Substitutions in a nanobody against a bacterial MmcQ/YjbR family DNA-binding protein

The target is a bacterial MmcQ/YjbR family DNA-binding protein: MLGFLCSLEKVGSSKSLIHPTMPKKVDQLARVRKICFSLPEVTEVGAWGAPTFRIRSKMFAMYREDHHGDGRLGLWLKSTFDQQEALLEFDPIRFFKPAYVGPRGWIGLHLDKNSDEEVSFHVKEAYKLIAPRKLLEKFNI

The starting nanobody, numbered sequentially along its chain, is: QVQLVETGGGLVQPGGSLRLSCTASGFTGDFGIATWYRQAPGKQRELVAVILGIGDETNYTDSVRGRFTISRDNTKNMVYLQMNSLKPEDTAVYYCNVYNSNSWGQGTQVTVSS

A model of the two together, with the target as the first chain:
């Protein structure tokens, strides 16, 4: 019987063993960069004090904390109004309406509440909204 | 531009079943997130069901949970809504939305009446 479970658990992990040592801190920006740069022609540009991710100068993602004071790291993603409504109604624990761009139909992901697979999925959806159709076809995205 | 066509609506008695289909065209690849909405006369459009593109994760508004099932077939670019145990309050025009689209189809009328 193992008592090594760490109090830091990701969504979707079951029965993770923890060690008695301090758990490793997840480098959320490195995580986001790996996911975003897996897509063709993505560049990173600093803007508004935050890393932003773009394709052909169009922004689809911004790495940012929700500055309404909760201190949680978030990833703001291009979306649509209808998808924003569905995600917020579906799971307000994983999703939020970001400041400034939320009124324009963007969605926020709480990075500590979304698995790598979930973040990758939503990043890909945001990318598909702005990437040229021929580029999506070329890379079968 | 993504184009959406909803089909499968009709007149059905309470307790009956219908299967709605949504065909999406104007893009290639996976659908991503897909949703069904409905709008009854004099009411605002409301969310009915959502299916995420990862795994089979779905969610439903409370009034249809356990009666409706959303699904999709990426090989046919189709989204479905299986509607069982239909009630008069399910009467509405049903619309789908896919692939972060800002457009809507014409919808398909579902009427539940004896």
């Amino acid at each position: 019987m193992l008592g090594f479970l760490c109090s830091l658990e990701k969504v979707g992990s079951s029965k993770s063993l923890i060690h008695p040592t301090m758990p490793k801190k997840v480098d959320q920006l490195a995580r986001v960069r790996k996911i975003c740069f897996s897509l063709p022609e993505v560049t990173e540009v600093g803007a508004w004090g935050a890393p932003t991710f773009r394709i052909r100068s169009k922004m689809f993602a911004m790495y940012r904390e929700d500055h309404h004071g909760d201190g949680r790291l978030g990833l703001w993603l291009k979306s649509t109004f209808d998808q924003q409504e569905a995600l917020l109604e579906f799971d307000p624990i994983r999703f939020f309406k970001p400041a400034y761009v939320g009124p324009r139909g963007w969605i926020g992901l709480h990075l500590d509440k979304n698995s790598d697979e979930e973040v990758s999925f939503h990043v890909k959806e945001a990318y598909k909204l702005i990437a040229p159709r021929k580029l999506l076809e070329k890379f079968n995205i | 531009q993504v184009q959406l066509v909803e089909t499968g609506g009709g007149l059905v008695q309470p307790g009956g079943s219908l299967r709605l289909s949504c065909t999406a065209s104007g893009f290639t690849g996976d659908f991503g997130i897909a949703t069904w909405y409905r709008q009854a006369p004099g009411k605002q459009r409301e969310l009915v069901a959502v299916i995420l593109g990862i795994g089979d994760e779905t969610n439903y508004t409370d009034s249809v949970r356990g009666r409706f099932t959303i699904s999709r077939d990426n090989t046919k670019n189709m989204v479905y809504l299986q509607m069982n145990s239909l009630k008069p309050e399910d009467t509405a025009v049903y619309y789908c939305n896919v692939y972060n689209s800002n457009s809507w189809g014409q919808g398909t009328q579902v009427t539940v009446s004896s």

Every structure and binding outcome here is computed, and none is measured.

The first candidate changes Gly53 to Val in CDR2, and it is flagged for a predicted loss of affinity. The glycine only grazes target Phe121, and valine finds no lasting partner. The pose shifts, costing the binder Asp30's backbone hydrogen bond to target Lys128 and Leu47's contact with target Ala86. The loop may have trouble accommodating a branched side chain here.

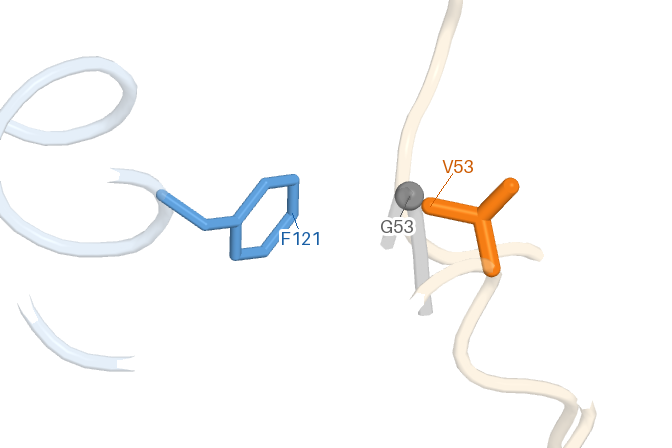
Gly53 to Val near target Phe121, with the old residue gray, the new one orange and the target blue. In every panel, a dashed line is a polar contact in that particular model; the description keeps to bonds found in a majority of the models.

The Gly29 to Leu variant, in CDR1, is predicted to perform far worse than the running best, still the starting design. Glycine lies just within reach of target Ile141. With leucine the complex cannot be placed reliably, so there are no new contacts to interpret.

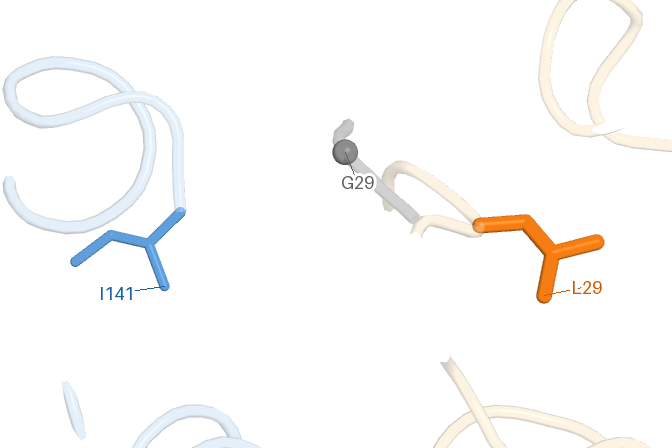
Gly29 to Leu, laid onto the earlier pose, with target Ile141.

Next door, Asp30 to Tyr makes for a weaker predicted binder. The hydrogen bond to target Lys128 survives, as it comes from the backbone. Binder Leu47 gains target Glu85 while binder Ile54 loses target Glu118, a trade that does not clearly explain the drop.

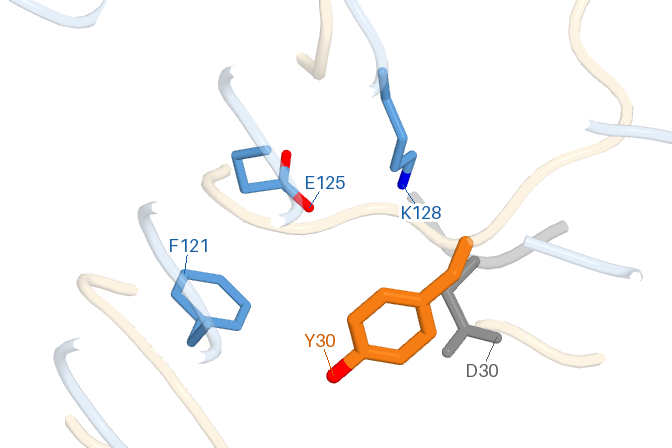
Asp30 to Tyr with target Phe121, Glu125 and Lys128.

Gly26 to Asp, also in CDR1, is flagged for a computed loss of affinity. Glycine's backbone hydrogen bonds to target Arg133, whereas aspartate holds no steady contact despite its complementary charge. Binder Phe31 picks up target Phe121, but binder Asp30 loses its bond to target Lys128. Glycine may permit a loop shape that supports both backbone bonds.

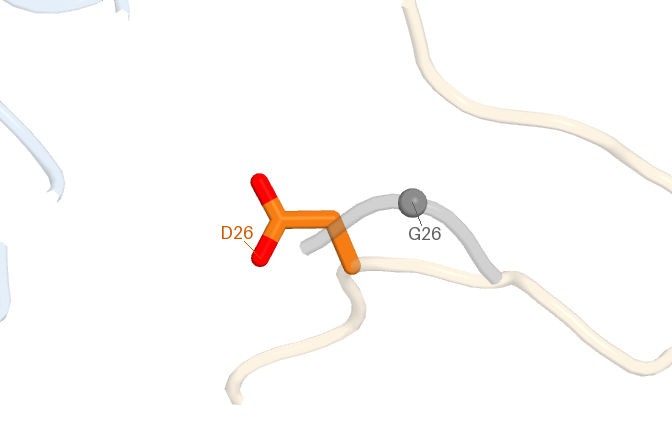
Gly26 to Asp, with the old binder laid onto the new pose and no target residue close enough to draw.

With Thr35 to Asp, the nanobody is expected to perform far worse than the running best. This CDR1 threonine lightly brushes target Ala86, and the variant has no dependable pose. One possible reason is the cost of putting a carboxylate close to target Asp82.

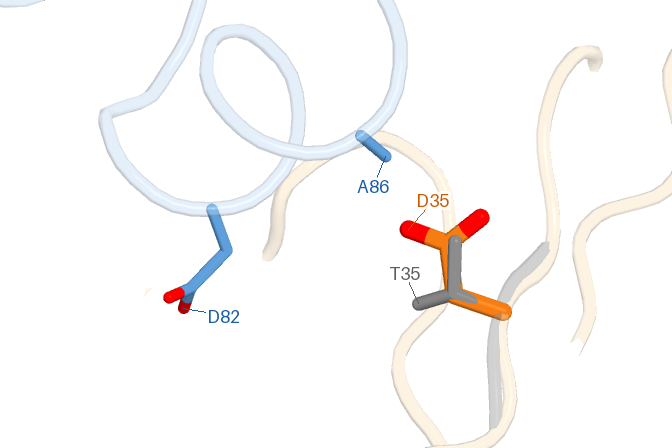
Thr35 to Asp, laid onto the earlier pose, with target Asp82 and Ala86.

Gly29 to Lys makes for a better predicted binder. Where glycine only skims target Ile141, lysine lies against target Asn140. Its long, flexible chain can plausibly reach this end of the target while leaving its charge in water. Lys29 is carried forward.

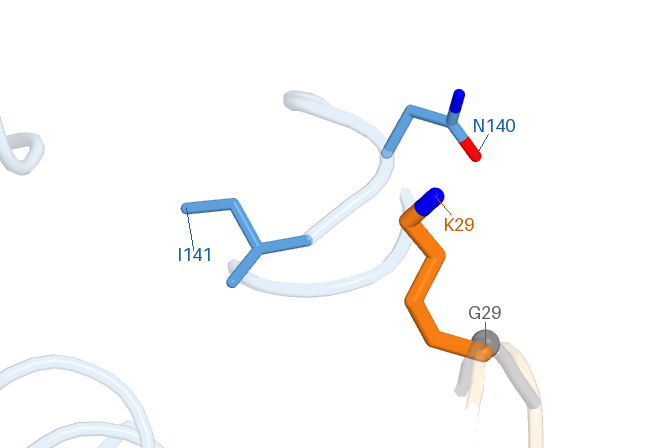
Gly29 to Lys with target Asn140 and Ile141.

Glu57 to Arg, in CDR2, is flagged as leaving predicted affinity about unchanged. Glutamate forms a salt bridge with target Arg94 but sits near the like charge of target Glu118. Arginine bridges to target Asp91 and sits near Arg94 instead. Each seems to balance attraction against repulsion on this mixed patch, and Glu57 stays.

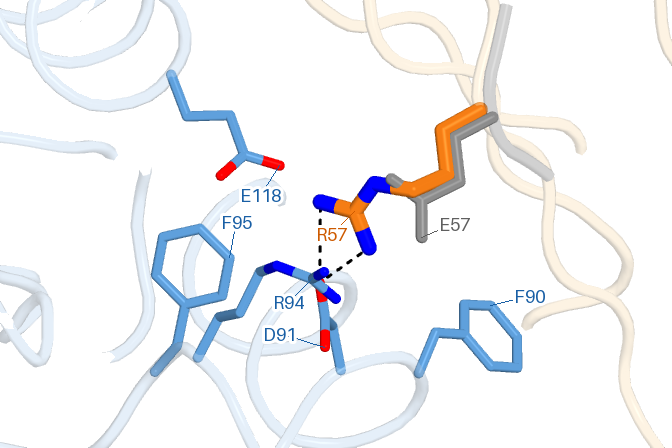
Glu57 to Arg with target Phe90, Asp91, Arg94 and Glu118.

The Ile54 to Val variant, in the same loop, is modelled as performing worse than the running best. Both side chains rest against target Glu117, Glu118 and Phe121, though the shorter valine probably covers them less fully. The hydrogen bond from binder Asn97 to target Asp82 also disappears.

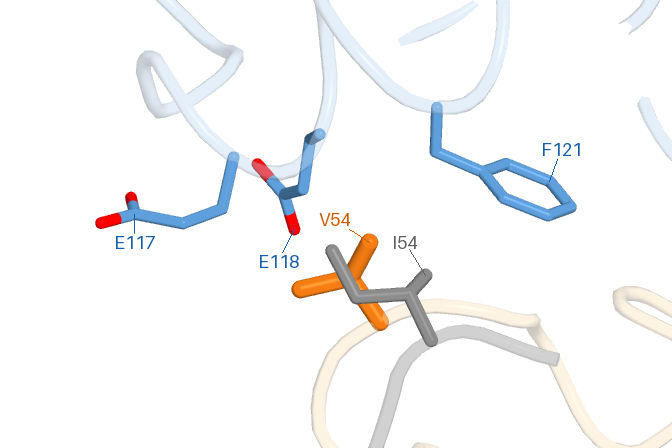
Ile54 to Val with target Glu117, Glu118 and Phe121.

Lys29 to Ile makes for a far worse binder in the prediction. Lysine's contact with target Asn140 gives way to a complex with no trustworthy arrangement. Since leucine also fares badly here, while glycine is tolerated and lysine helps, the site appears to disfavor branched hydrophobic side chains.

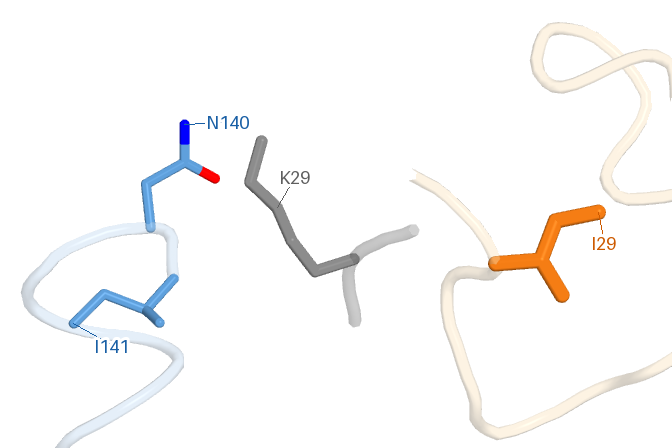
Lys29 to Ile, laid onto the earlier pose, with target Asn140 and Ile141.

Ile54 to His registers as roughly neutral for predicted affinity. Histidine keeps the contacts with target Glu117 and Phe121 and gives up Glu118. Its ring may supply enough surface to match isoleucine where valine cannot. Ile54 is retained.

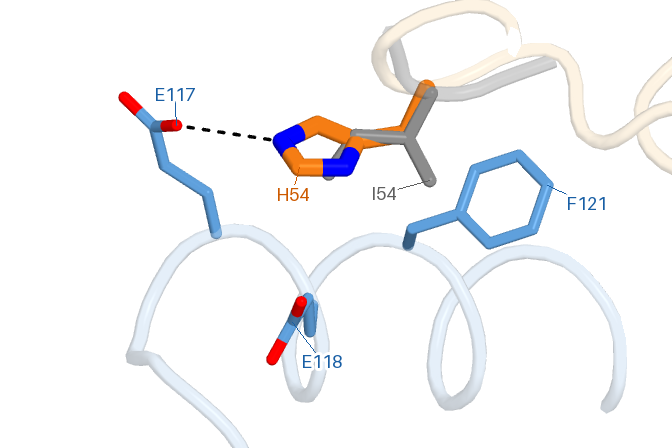
Ile54 to His with target Glu117, Glu118 and Phe121.

The Asn59 to Gly variant, in CDR2, is predicted to fall behind the running best. Asparagine both leans on target Phe90 and hydrogen bonds to its backbone, while glycine hardly reaches it. Binder Asn97 also loses its bond to target Asp82. Together these losses probably account for the decline.

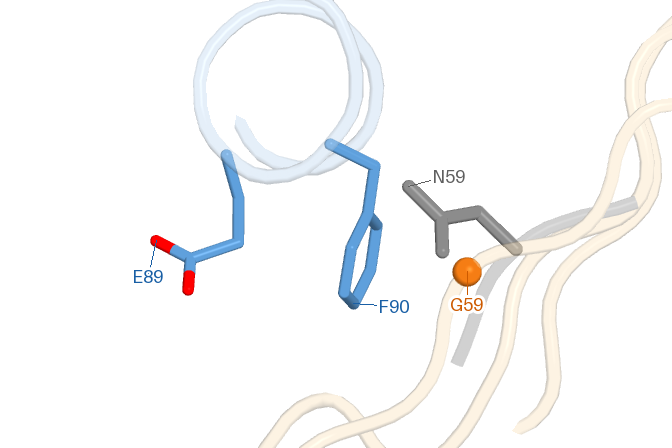
Asn59 to Gly with target Glu89 and Phe90.

In CDR3, Tyr99 to Ser makes for a stronger predicted binder. In the running best, tyrosine has only glancing contact with target Gln83 and Glu125, whereas serine hydrogen bonds to Glu125. A hydroxyl close to the backbone seems better placed for that carboxylate, even though binder Asn100 loses its packing against target Leu129. Ser99 joins Lys29 in the running best.

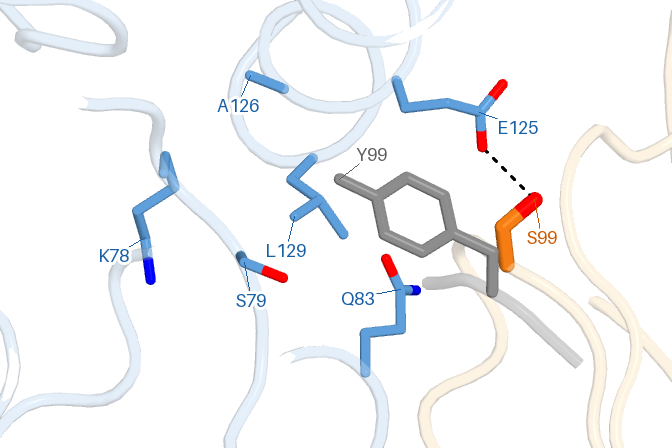
Tyr99 to Ser with target Gln83, Glu125 and Leu129.

Ile33 to Met, in CDR1, is flagged for an expected loss of affinity. Isoleucine sits against target Leu87 and Phe121. Methionine keeps Leu87 but exchanges Phe121 for Gln83, and binder Leu52 comes away from target Phe90. The compact isoleucine probably fits this hydrophobic patch better than a flexible chain does.

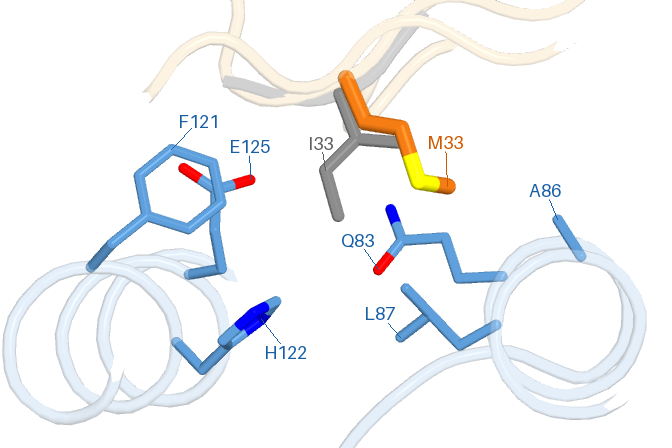
Ile33 to Met with target Gln83, Leu87 and Phe121.

The Asn100 to Tyr variant, in CDR3, is computed to perform on par with the running best. Asparagine here only brushes target Glu125, Lys128 and Leu129, and the ring settles against the latter two. Meanwhile target Phe90 gains binder Leu47 and loses binder Leu52. The added packing brings no apparent net benefit, so Asn100 stays.

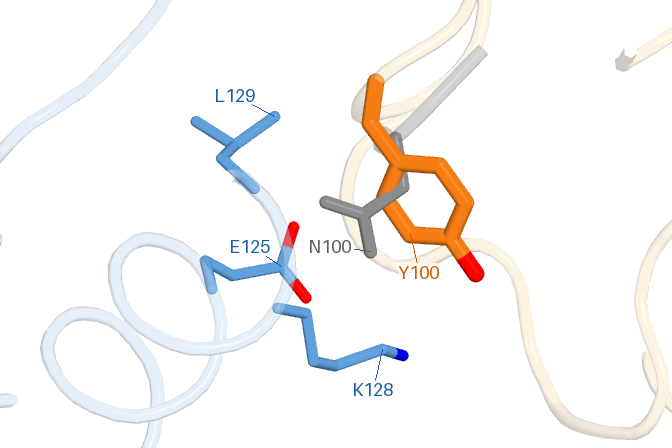
Asn100 to Tyr with target Glu125, Lys128 and Leu129.

Glu57 to Arg, now made with Ser99 present, gives a better predicted binder. Glutamate's contact with target Phe90 and salt bridge to target Arg94 are lost, and arginine again lies near Arg94. This time, however, it bridges to target Glu118, turning a repulsion into an attraction. Binder Thr28 gains target Leu136 and binder Leu47 gains target Glu85 and Phe90, while binder Leu52 loses Phe90. The different partner and extra packing may explain the gain, though the contacts do not show how Ser99 influences them. Arg57 is carried forward.

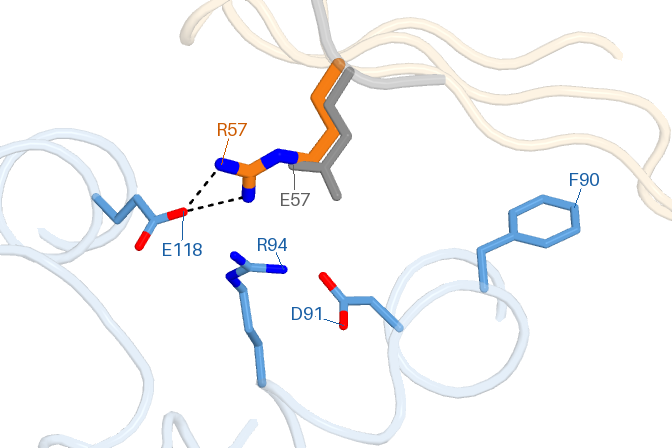
Glu57 to Arg with target Phe90, Asp91, Arg94 and Glu118.

Ile54 to Arg is flagged for a large predicted loss of affinity. Isoleucine lies across target Glu117, Glu118 and Phe121, and the arginine variant cannot be positioned with any confidence. Taken with valine and histidine, this suggests that fit matters more here than pairing charges with the glutamates. Ile54 stays.

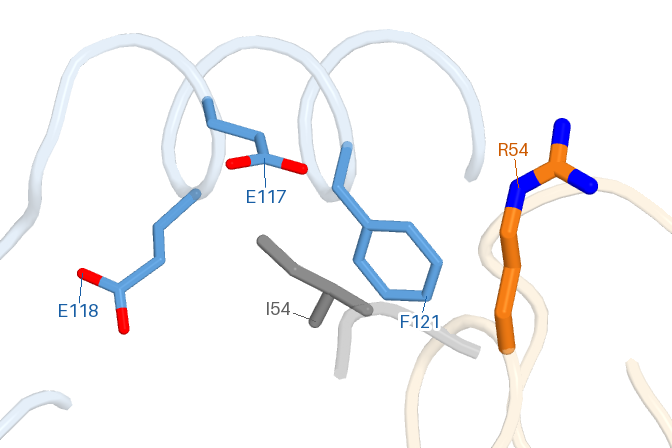
Ile54 to Arg, laid onto the earlier pose, with target Glu117, Glu118 and Phe121.

The best design overall combines Gly29 to Lys, Glu57 to Arg and Tyr99 to Ser. It has a confidently modelled interface and is predicted to bind far better than the start. Its sequence is: QVQLVETGGGLVQPGGSLRLSCTASGFTKDFGIATWYRQAPGKQRELVAVILGIGDRTNYTDSVRGRFTISRDNTKNMVYLQMNSLKPEDTAVYYCNVSNSNSWGQGTQVTVSS

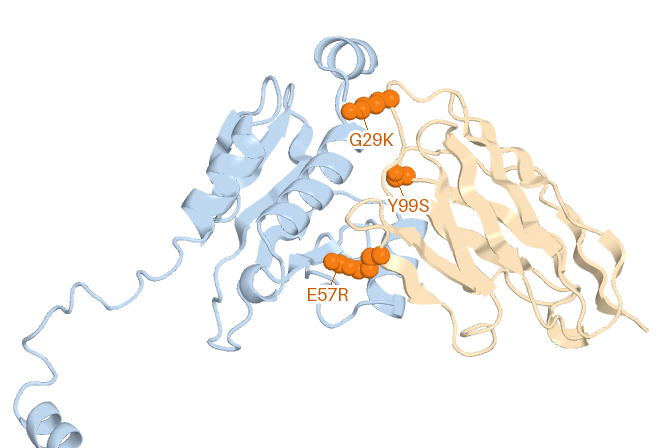
The final complex, with the target pale blue, the binder pale orange and the substituted side chains as orange spheres.

For this target, the predictions favor hydrophobic side chains over its Leu87, Phe90 and Phe121. In the final model, binder Ile33, Leu52 and Ile54 meet Phe121, while binder Leu47, Val50 and the hydrogen-bonding Asn59 gather around Phe90. Position 54 suits a medium-sized residue, either isoleucine or histidine. Binder Tyr37, Asn97 and Trp104 hold target Asp82, although no candidate tests them.

Around that core, the predictions favor well-placed polar groups on the binder: a long, flexible lysine at 29 against target Asn140 and Ile141, a small hydroxyl at 99 for target Glu125 and, with that serine present, arginine at 57 for target Glu118. They also favor keeping binder Gly26 and Asp30, which bond to target Arg133 and Lys128 respectively, and keeping glycine over valine at 53. They count against valine at 54, methionine at 33 and glycine at 59, and most heavily against branched hydrophobic residues at 29, aspartate at 35 and arginine at 54.